Mutations in a minibinder against a bacterial RNA-binding protein

A histidine in a loop lies at the centre of this site on the target, a bacterial RNA-binding protein (possibly a single domain of it). The binder is a helical minibinder of 89 residues. Every structure and binding effect described here is a computational prediction, not a measurement.

Target sequence: MAQTEHNDVILESTITCPHCGHQQLERMPVNACVHFYDCVGCGQMLRPRPGDCCVFCSYGSVKCPSCQ

Starting binder: SAFRRIVDILARVLKDPRAEEIAEEVVREVEETYGPFIESWVNGDPKGDIIVSSGIRQMLQKLYKVPEEDAEEVVEAFKEYFKEKKRNS

The binder's second helix (including positions 29 to 41) and third helix (including 47 to 63) meet around target His35. Below, mutated residues always belong to the binder, and the residues they touch belong to the target.

The first candidate changes glutamate 32 to glutamine, phenylalanine 37 to isoleucine and glycine 55 to isoleucine. Glu32 grazes Pro50 and Gly51, Phe37 rests on Cys53, and Gly55 just reaches His35. These mutations are predicted to render the binder less sticky, and no reliable bound arrangement emerges. Isoleucine may be too bulky beside His35.

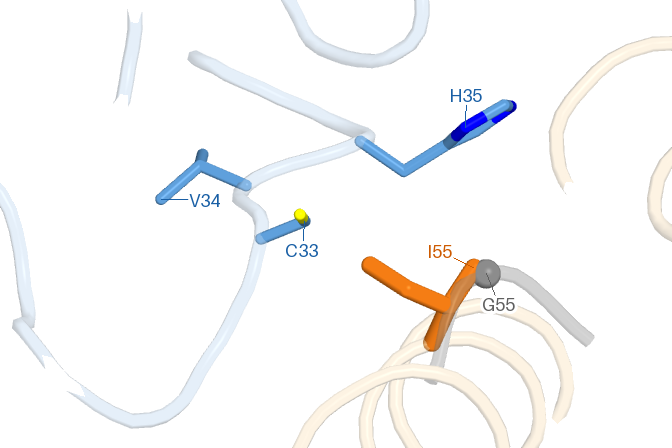
Glycine 55 to isoleucine, with the old residue gray, the new one orange, and target Cys33, Val34 and His35 blue. The close-ups each come from a single predicted structure, whose polar contacts are dashed; the description keeps to bonds found in a majority of the models.

The next changes glycine 55 to alanine, glutamine 58 to lysine and methionine 59 to glutamine. Gln58 hydrogen-bonds to the backbone of Cys33 and His35 and, like Met59, lies against His35 and Phe36. Engineered into the starting design, the mutations greatly loosen predicted binding. Lysine cannot both donate and accept hydrogen bonds as an amide does, which may contribute.

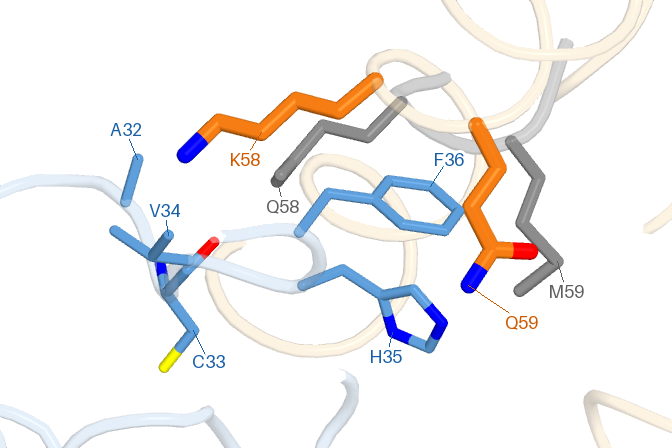
Glutamine 58 to lysine and methionine 59 to glutamine, overlaid on the earlier pose near target Cys33, His35 and Phe36.

Another candidate changes glutamate 29 to methionine, glutamate 32 to asparagine, serine 54 to alanine and glutamine 58 to leucine. Glu29 hydrogen-bonds to His35 and forms a salt bridge with Arg47, while Ser54 hydrogen-bonds to the Cys33 backbone. Here the mutations sharply lower predicted binding, plausibly because nonpolar side chains at 29, 54 and 58 cannot make the original polar links.

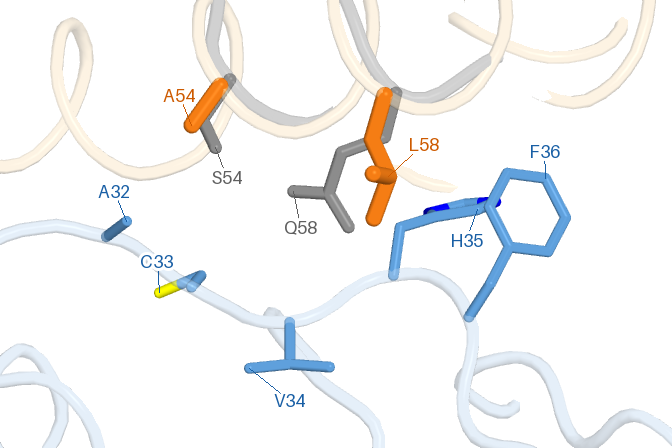
Glutamine 58 to leucine and serine 54 to alanine, overlaid on the earlier pose near target Cys33 and His35.

Tyrosine 34 to phenylalanine is paired with glutamine 58 to aspartate. Tyr34 hydrogen-bonds to His35 and leans on both it and Cys53. The pair makes the modelled binder less sticky. Phenylalanine lacks the hydroxyl, and aspartate may be too short to reach the target backbone.

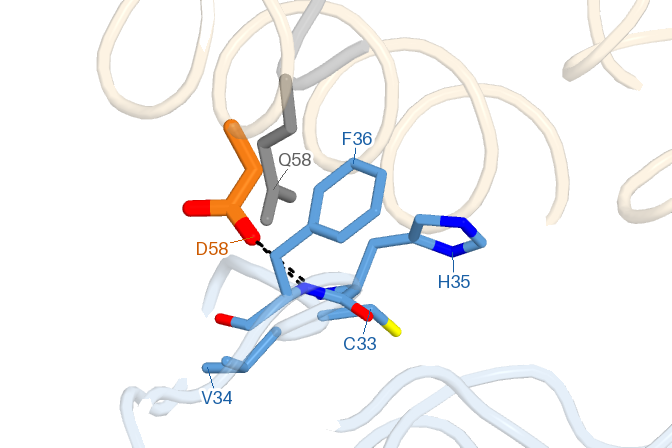
Glutamine 58 to aspartate beside target Cys33, His35 and Phe36.

Next come glutamate 32 to leucine, tyrosine 34 to methionine, methionine 59 to leucine and leucine 63 to tyrosine. Leu63, like Met59, sits against Phe36. Built into the starting design, they loosen predicted binding. Losing the hydrogen bond from position 34 or crowding Phe36 could be responsible.

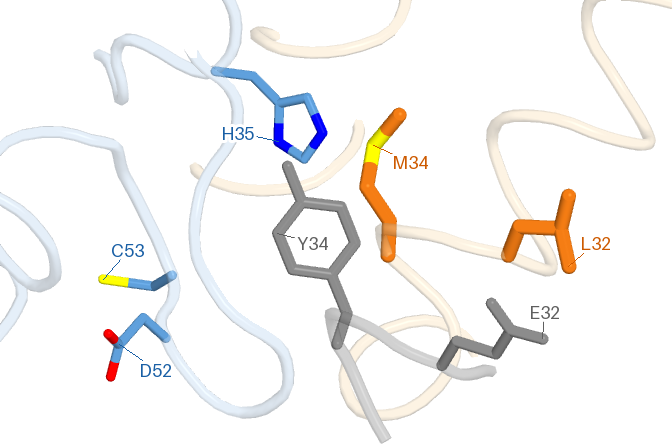
Tyrosine 34 to methionine and glutamate 32 to leucine, with target His35, Asp52 and Cys53.

Glutamate 29 to valine, at the partner of target Arg47, accompanies isoleucine 51 to tyrosine. Ile51 nestles against Cys33 and Cys53. Here the pair lowers computed binding. Valine cannot form the salt bridge, and tyrosine may not fit by the cysteines. No candidate up to this point has a reliable bound structure, so these explanations are tentative.

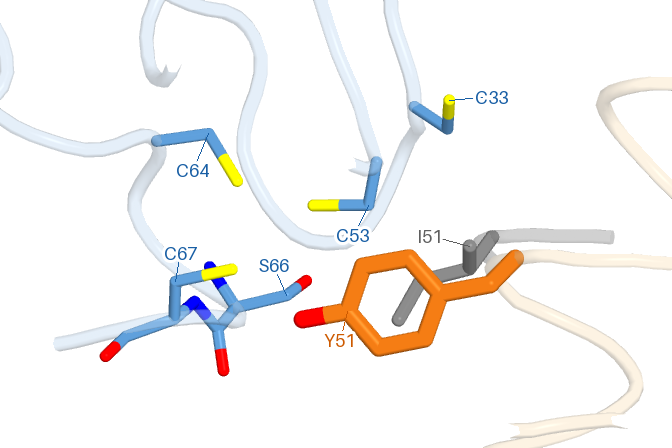
Isoleucine 51 to tyrosine near target Cys33 and Cys53.

The following candidate changes threonine 33 to isoleucine, isoleucine 50 to leucine and lysine 62 to arginine. Thr33 contacts Pro48 and shares a backbone hydrogen bond with Gly51. Ile50 contacts Asn31 and Ala32 and shares one with Cys33. Lys62 lies along Phe36 and Met45 and forms a salt bridge with Asp38. The mutations are predicted to render the binder stickier, and all are carried forward. Ile33 and Arg62 keep their predecessors' contacts, Leu50 only brushes Asn31 and Cys33, and binder Phe37 now reaches Asp52. Isoleucine may suit the nonpolar proline ring, and arginine may pair better with Asp38, but no mutation is tested alone.

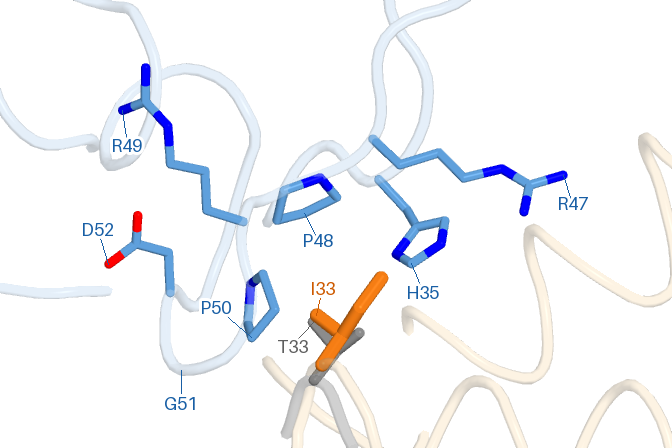
Threonine 33 to isoleucine beside target His35, Pro48 and Gly51.

From this new base, a candidate changes isoleucine 33 to leucine, leucine 50 to phenylalanine, isoleucine 51 to leucine and arginine 62 to phenylalanine. These involve the contacts just described and that of Ile51 with Cys53. Introduced together, they greatly loosen predicted binding and leave the binder's placement uncertain. Loss of the salt bridge to Asp38 is one likely cost.

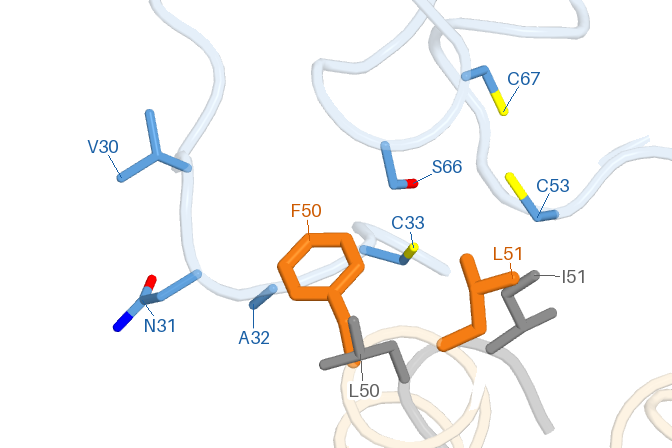
Leucine 50 to phenylalanine and isoleucine 51 to leucine near target Asn31, Cys33 and Cys53.

Glutamate 29 to valine and tyrosine 34 to lysine each replace a hydrogen-bond partner of target His35. Here the mutations lower predicted binding. Val29 makes no lasting contact, and Lys34 bonds to the Cys53 backbone instead. Binder Ile33 gains contact with His35 and Pro50, while Phe37 loses Asp52 and Met59 loses His35. The new packing apparently cannot replace the polar links to His35 and Arg47.

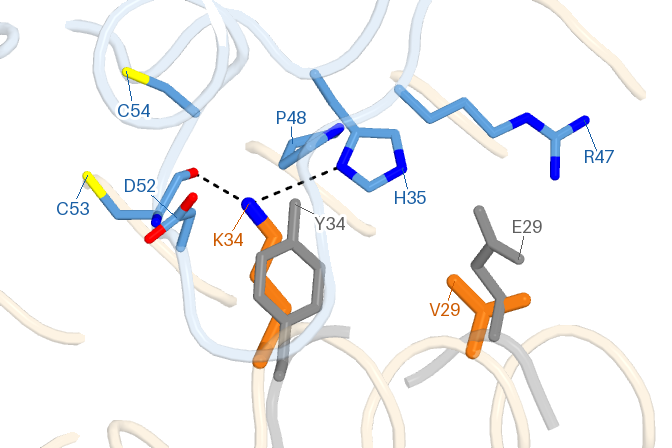
Tyrosine 34 to lysine and glutamate 29 to valine, with target His35, Arg47 and Cys53.

Lysine 47 to isoleucine is combined with glutamine 58 to asparagine. Binder Lys47 only skims Ser66 and Cys67, whereas Gln58 holds the backbone around His35. The pair is predicted to make the binder far less sticky, with no dependable placement. The shorter amide may fail to reach that backbone, although an effect at position 47 is not excluded.

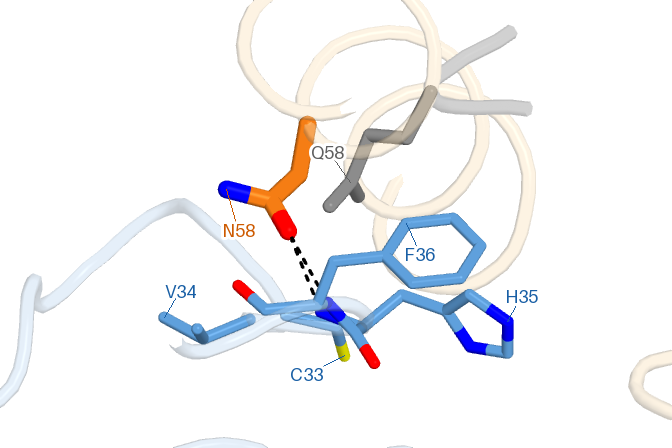
Glutamine 58 to asparagine beside target Cys33, His35 and Phe36.

Another candidate changes alanine 11 to glycine, tyrosine 34 to glutamine, glycine 55 to alanine and methionine 59 to isoleucine. Ala11, in the first helix, has no stable target contact, while the others all border His35. Engineered into the best design so far, the mutations tighten predicted binding and are kept. Gln34 retains the hydrogen bond to His35 without the ring's packing, Ala55 now presses on His35, and Ile59 still covers His35 and Phe36. Binder Ile33 also reaches His35. A closer fit around the histidine may explain the joint gain.

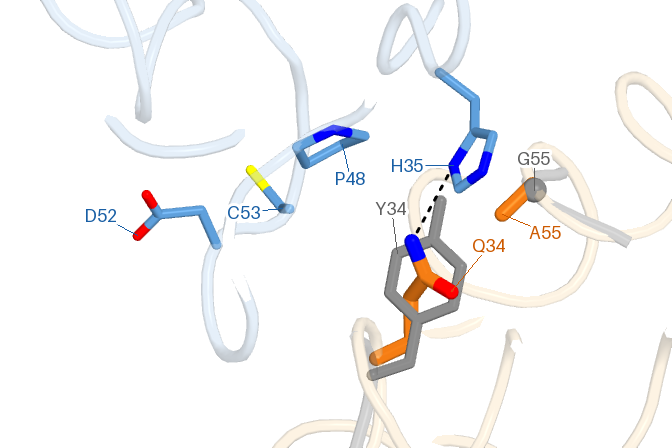
Tyrosine 34 to glutamine and glycine 55 to alanine, with target His35 and Cys53.

Lysine 15 to arginine, in a loop, and tryptophan 41 to phenylalanine, in the second helix, alter residues with no persistent target contact. Here the pair raises predicted binding and is carried forward. Neither new residue engages the target steadily, so the contacts do not explain the gain.

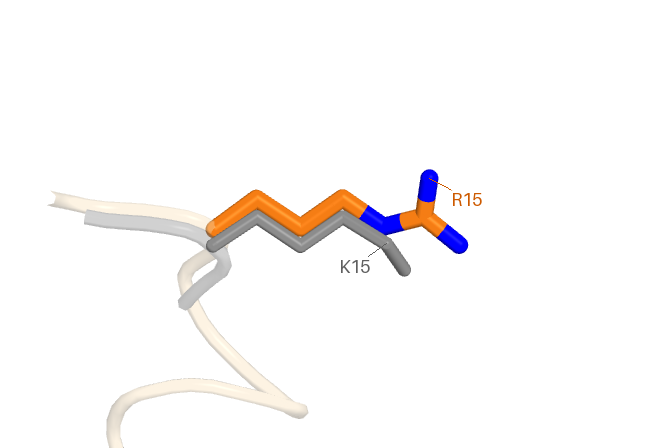
Lysine 15 to arginine, with no target residue near enough to draw.

Next are glutamate 29 to lysine, isoleucine 33 to histidine and leucine 63 to histidine. Glu29 engages His35 and Arg47, Ile33 lies on His35 and Pro48, and Leu63 meets Phe36 and Met45. The mutations render the modelled binder far less sticky, and its position is unresolved. Lysine probably repels Arg47, and histidines may be too polar for these packing roles.

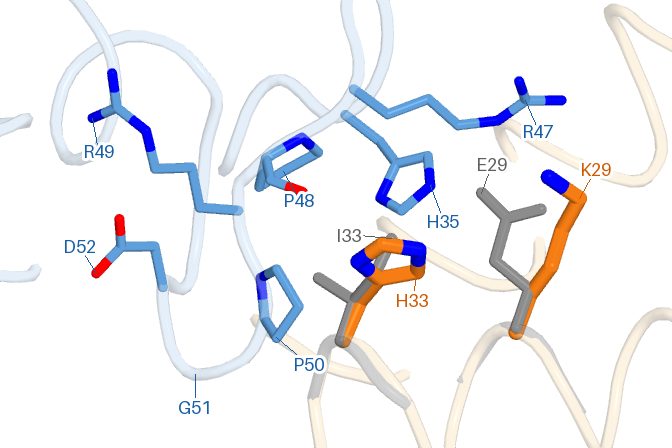
Isoleucine 33 to histidine and glutamate 29 to lysine, overlaid on the earlier pose near target His35, Arg47 and Pro48.

Isoleucine 51 to valine is tried with arginine 62 to lysine. Ile51 touches Cys33 and Cys53, and Arg62 touches Phe36, Met45 and Asp38. Placed in the best design so far, the pair loosens predicted binding. The same contacts persist, salt bridge included, so they leave the loss unexplained.

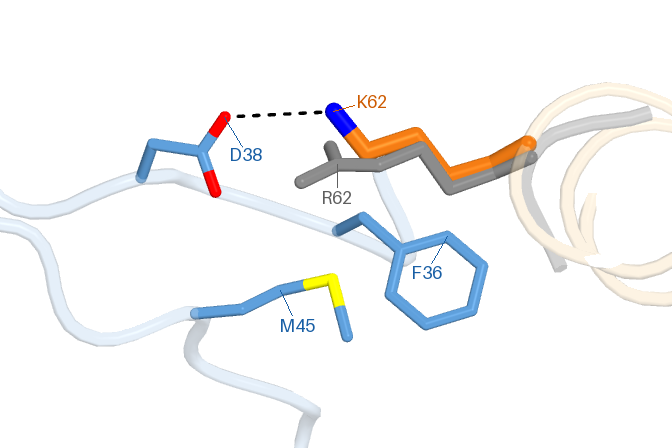
Arginine 62 to lysine beside target Phe36, Asp38 and Met45.

A further candidate changes glutamate 32 to arginine, leucine 50 to phenylalanine and isoleucine 51 to tyrosine. Glu32 grazes Pro50 and Gly51, Leu50 now rests on Asn31 and Cys33, and Ile51 lies against Cys33 and Cys53. Here the mutations steeply lower predicted binding, and no trustworthy complex results. Aromatic rings may crowd the cysteines, consistent with earlier candidates carrying them at 50 or 51.

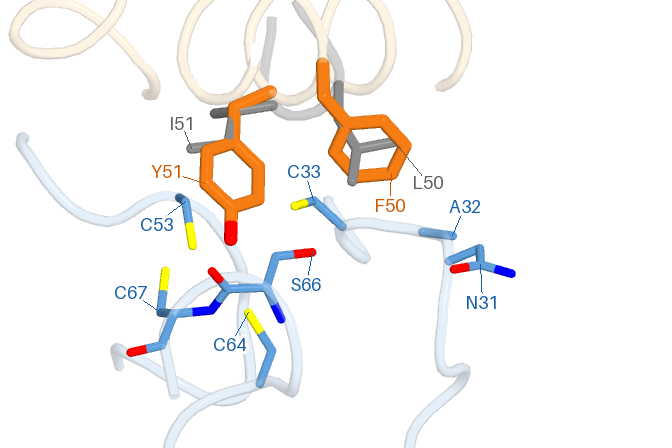
Isoleucine 51 to tyrosine and leucine 50 to phenylalanine, overlaid on the earlier pose near target Asn31, Cys33 and Cys53.

Isoleucine 33 to valine, isoleucine 51 to valine and glutamine 58 to glutamate alter residues touching Pro48, the cysteines and the backbone around His35, respectively. Together they are predicted to leave the binder far less sticky. Both valines keep the earlier contacts, and binder Lys47 settles against Cys67. Glu58 bonds to the backbone of His35 and Phe36 but no longer Cys33, probably because a carboxylate cannot donate a hydrogen bond. The smaller valines may also contribute.

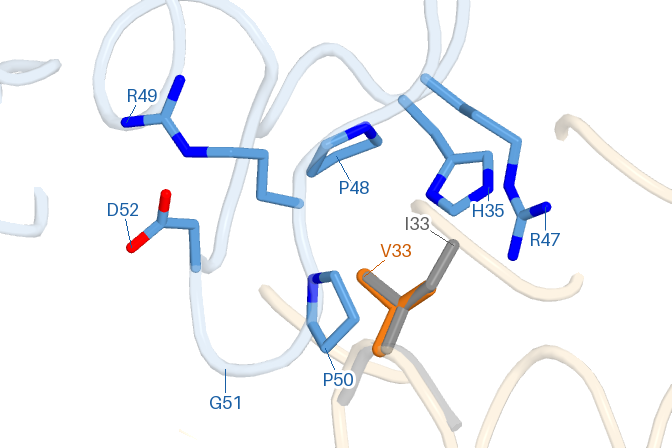
Isoleucine 33 to valine beside target His35, Pro48 and Gly51.

Another candidate changes phenylalanine 37 to valine, leucine 50 to tryptophan, alanine 55 to histidine and glutamine 58 to methionine. Phe37 covers Cys53, and the others line the target loop from Asn31 to Phe36. Engineered into the best design so far, the mutations greatly loosen predicted binding, with no well-defined complex. Crowding and lost hydrogen bonds to the target backbone are plausible causes.

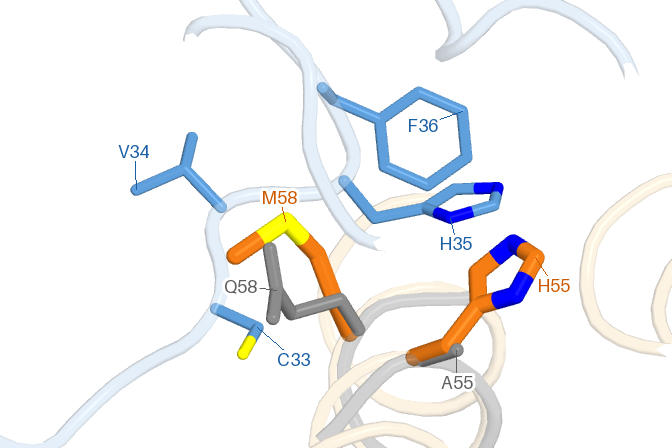
Glutamine 58 to methionine and alanine 55 to histidine, overlaid on the earlier pose near target Cys33, His35 and Phe36.

The best design overall carries Gly11, Arg15, Ile33, Gln34, Phe41, Leu50, Ala55, Ile59 and Arg62. It is predicted to bind far better than the starting design, and its interface is modelled with confidence.

Final binder: SAFRRIVDILGRVLRDPRAEEIAEEVVREVEEIQGPFIESFVNGDPKGDLIVSSAIRQILQRLYKVPEEDAEEVVEAFKEYFKEKKRNS

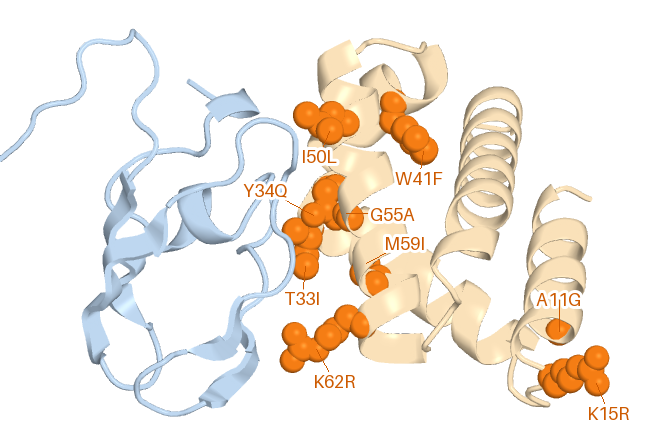
The final complex, with the target pale blue, the binder pale orange and side chains that differ from the start as orange spheres.

The predictions favor a binder that surrounds target His35, with hydrogen bonds from Glu29 and Gln34 and nonpolar packing from Ile33, Ala55 and Ile59. They favor glutamine at 58 to hold the target backbone, as every candidate replacing it fares worse. On the flanks they favor complementary charges, with Glu29 facing target Arg47 and Arg62 facing target Asp38. Binder Leu50, Ile51 and Phe37 supply hydrophobic cover for the target cysteines, and Leu63 does so for Phe36 and Met45.

The predictions disfavor losing either salt bridge, placing aromatic rings at 50 or 51, and putting a bulky side chain at 55. Because mutations always come in groups, each of these preferences remains an inference.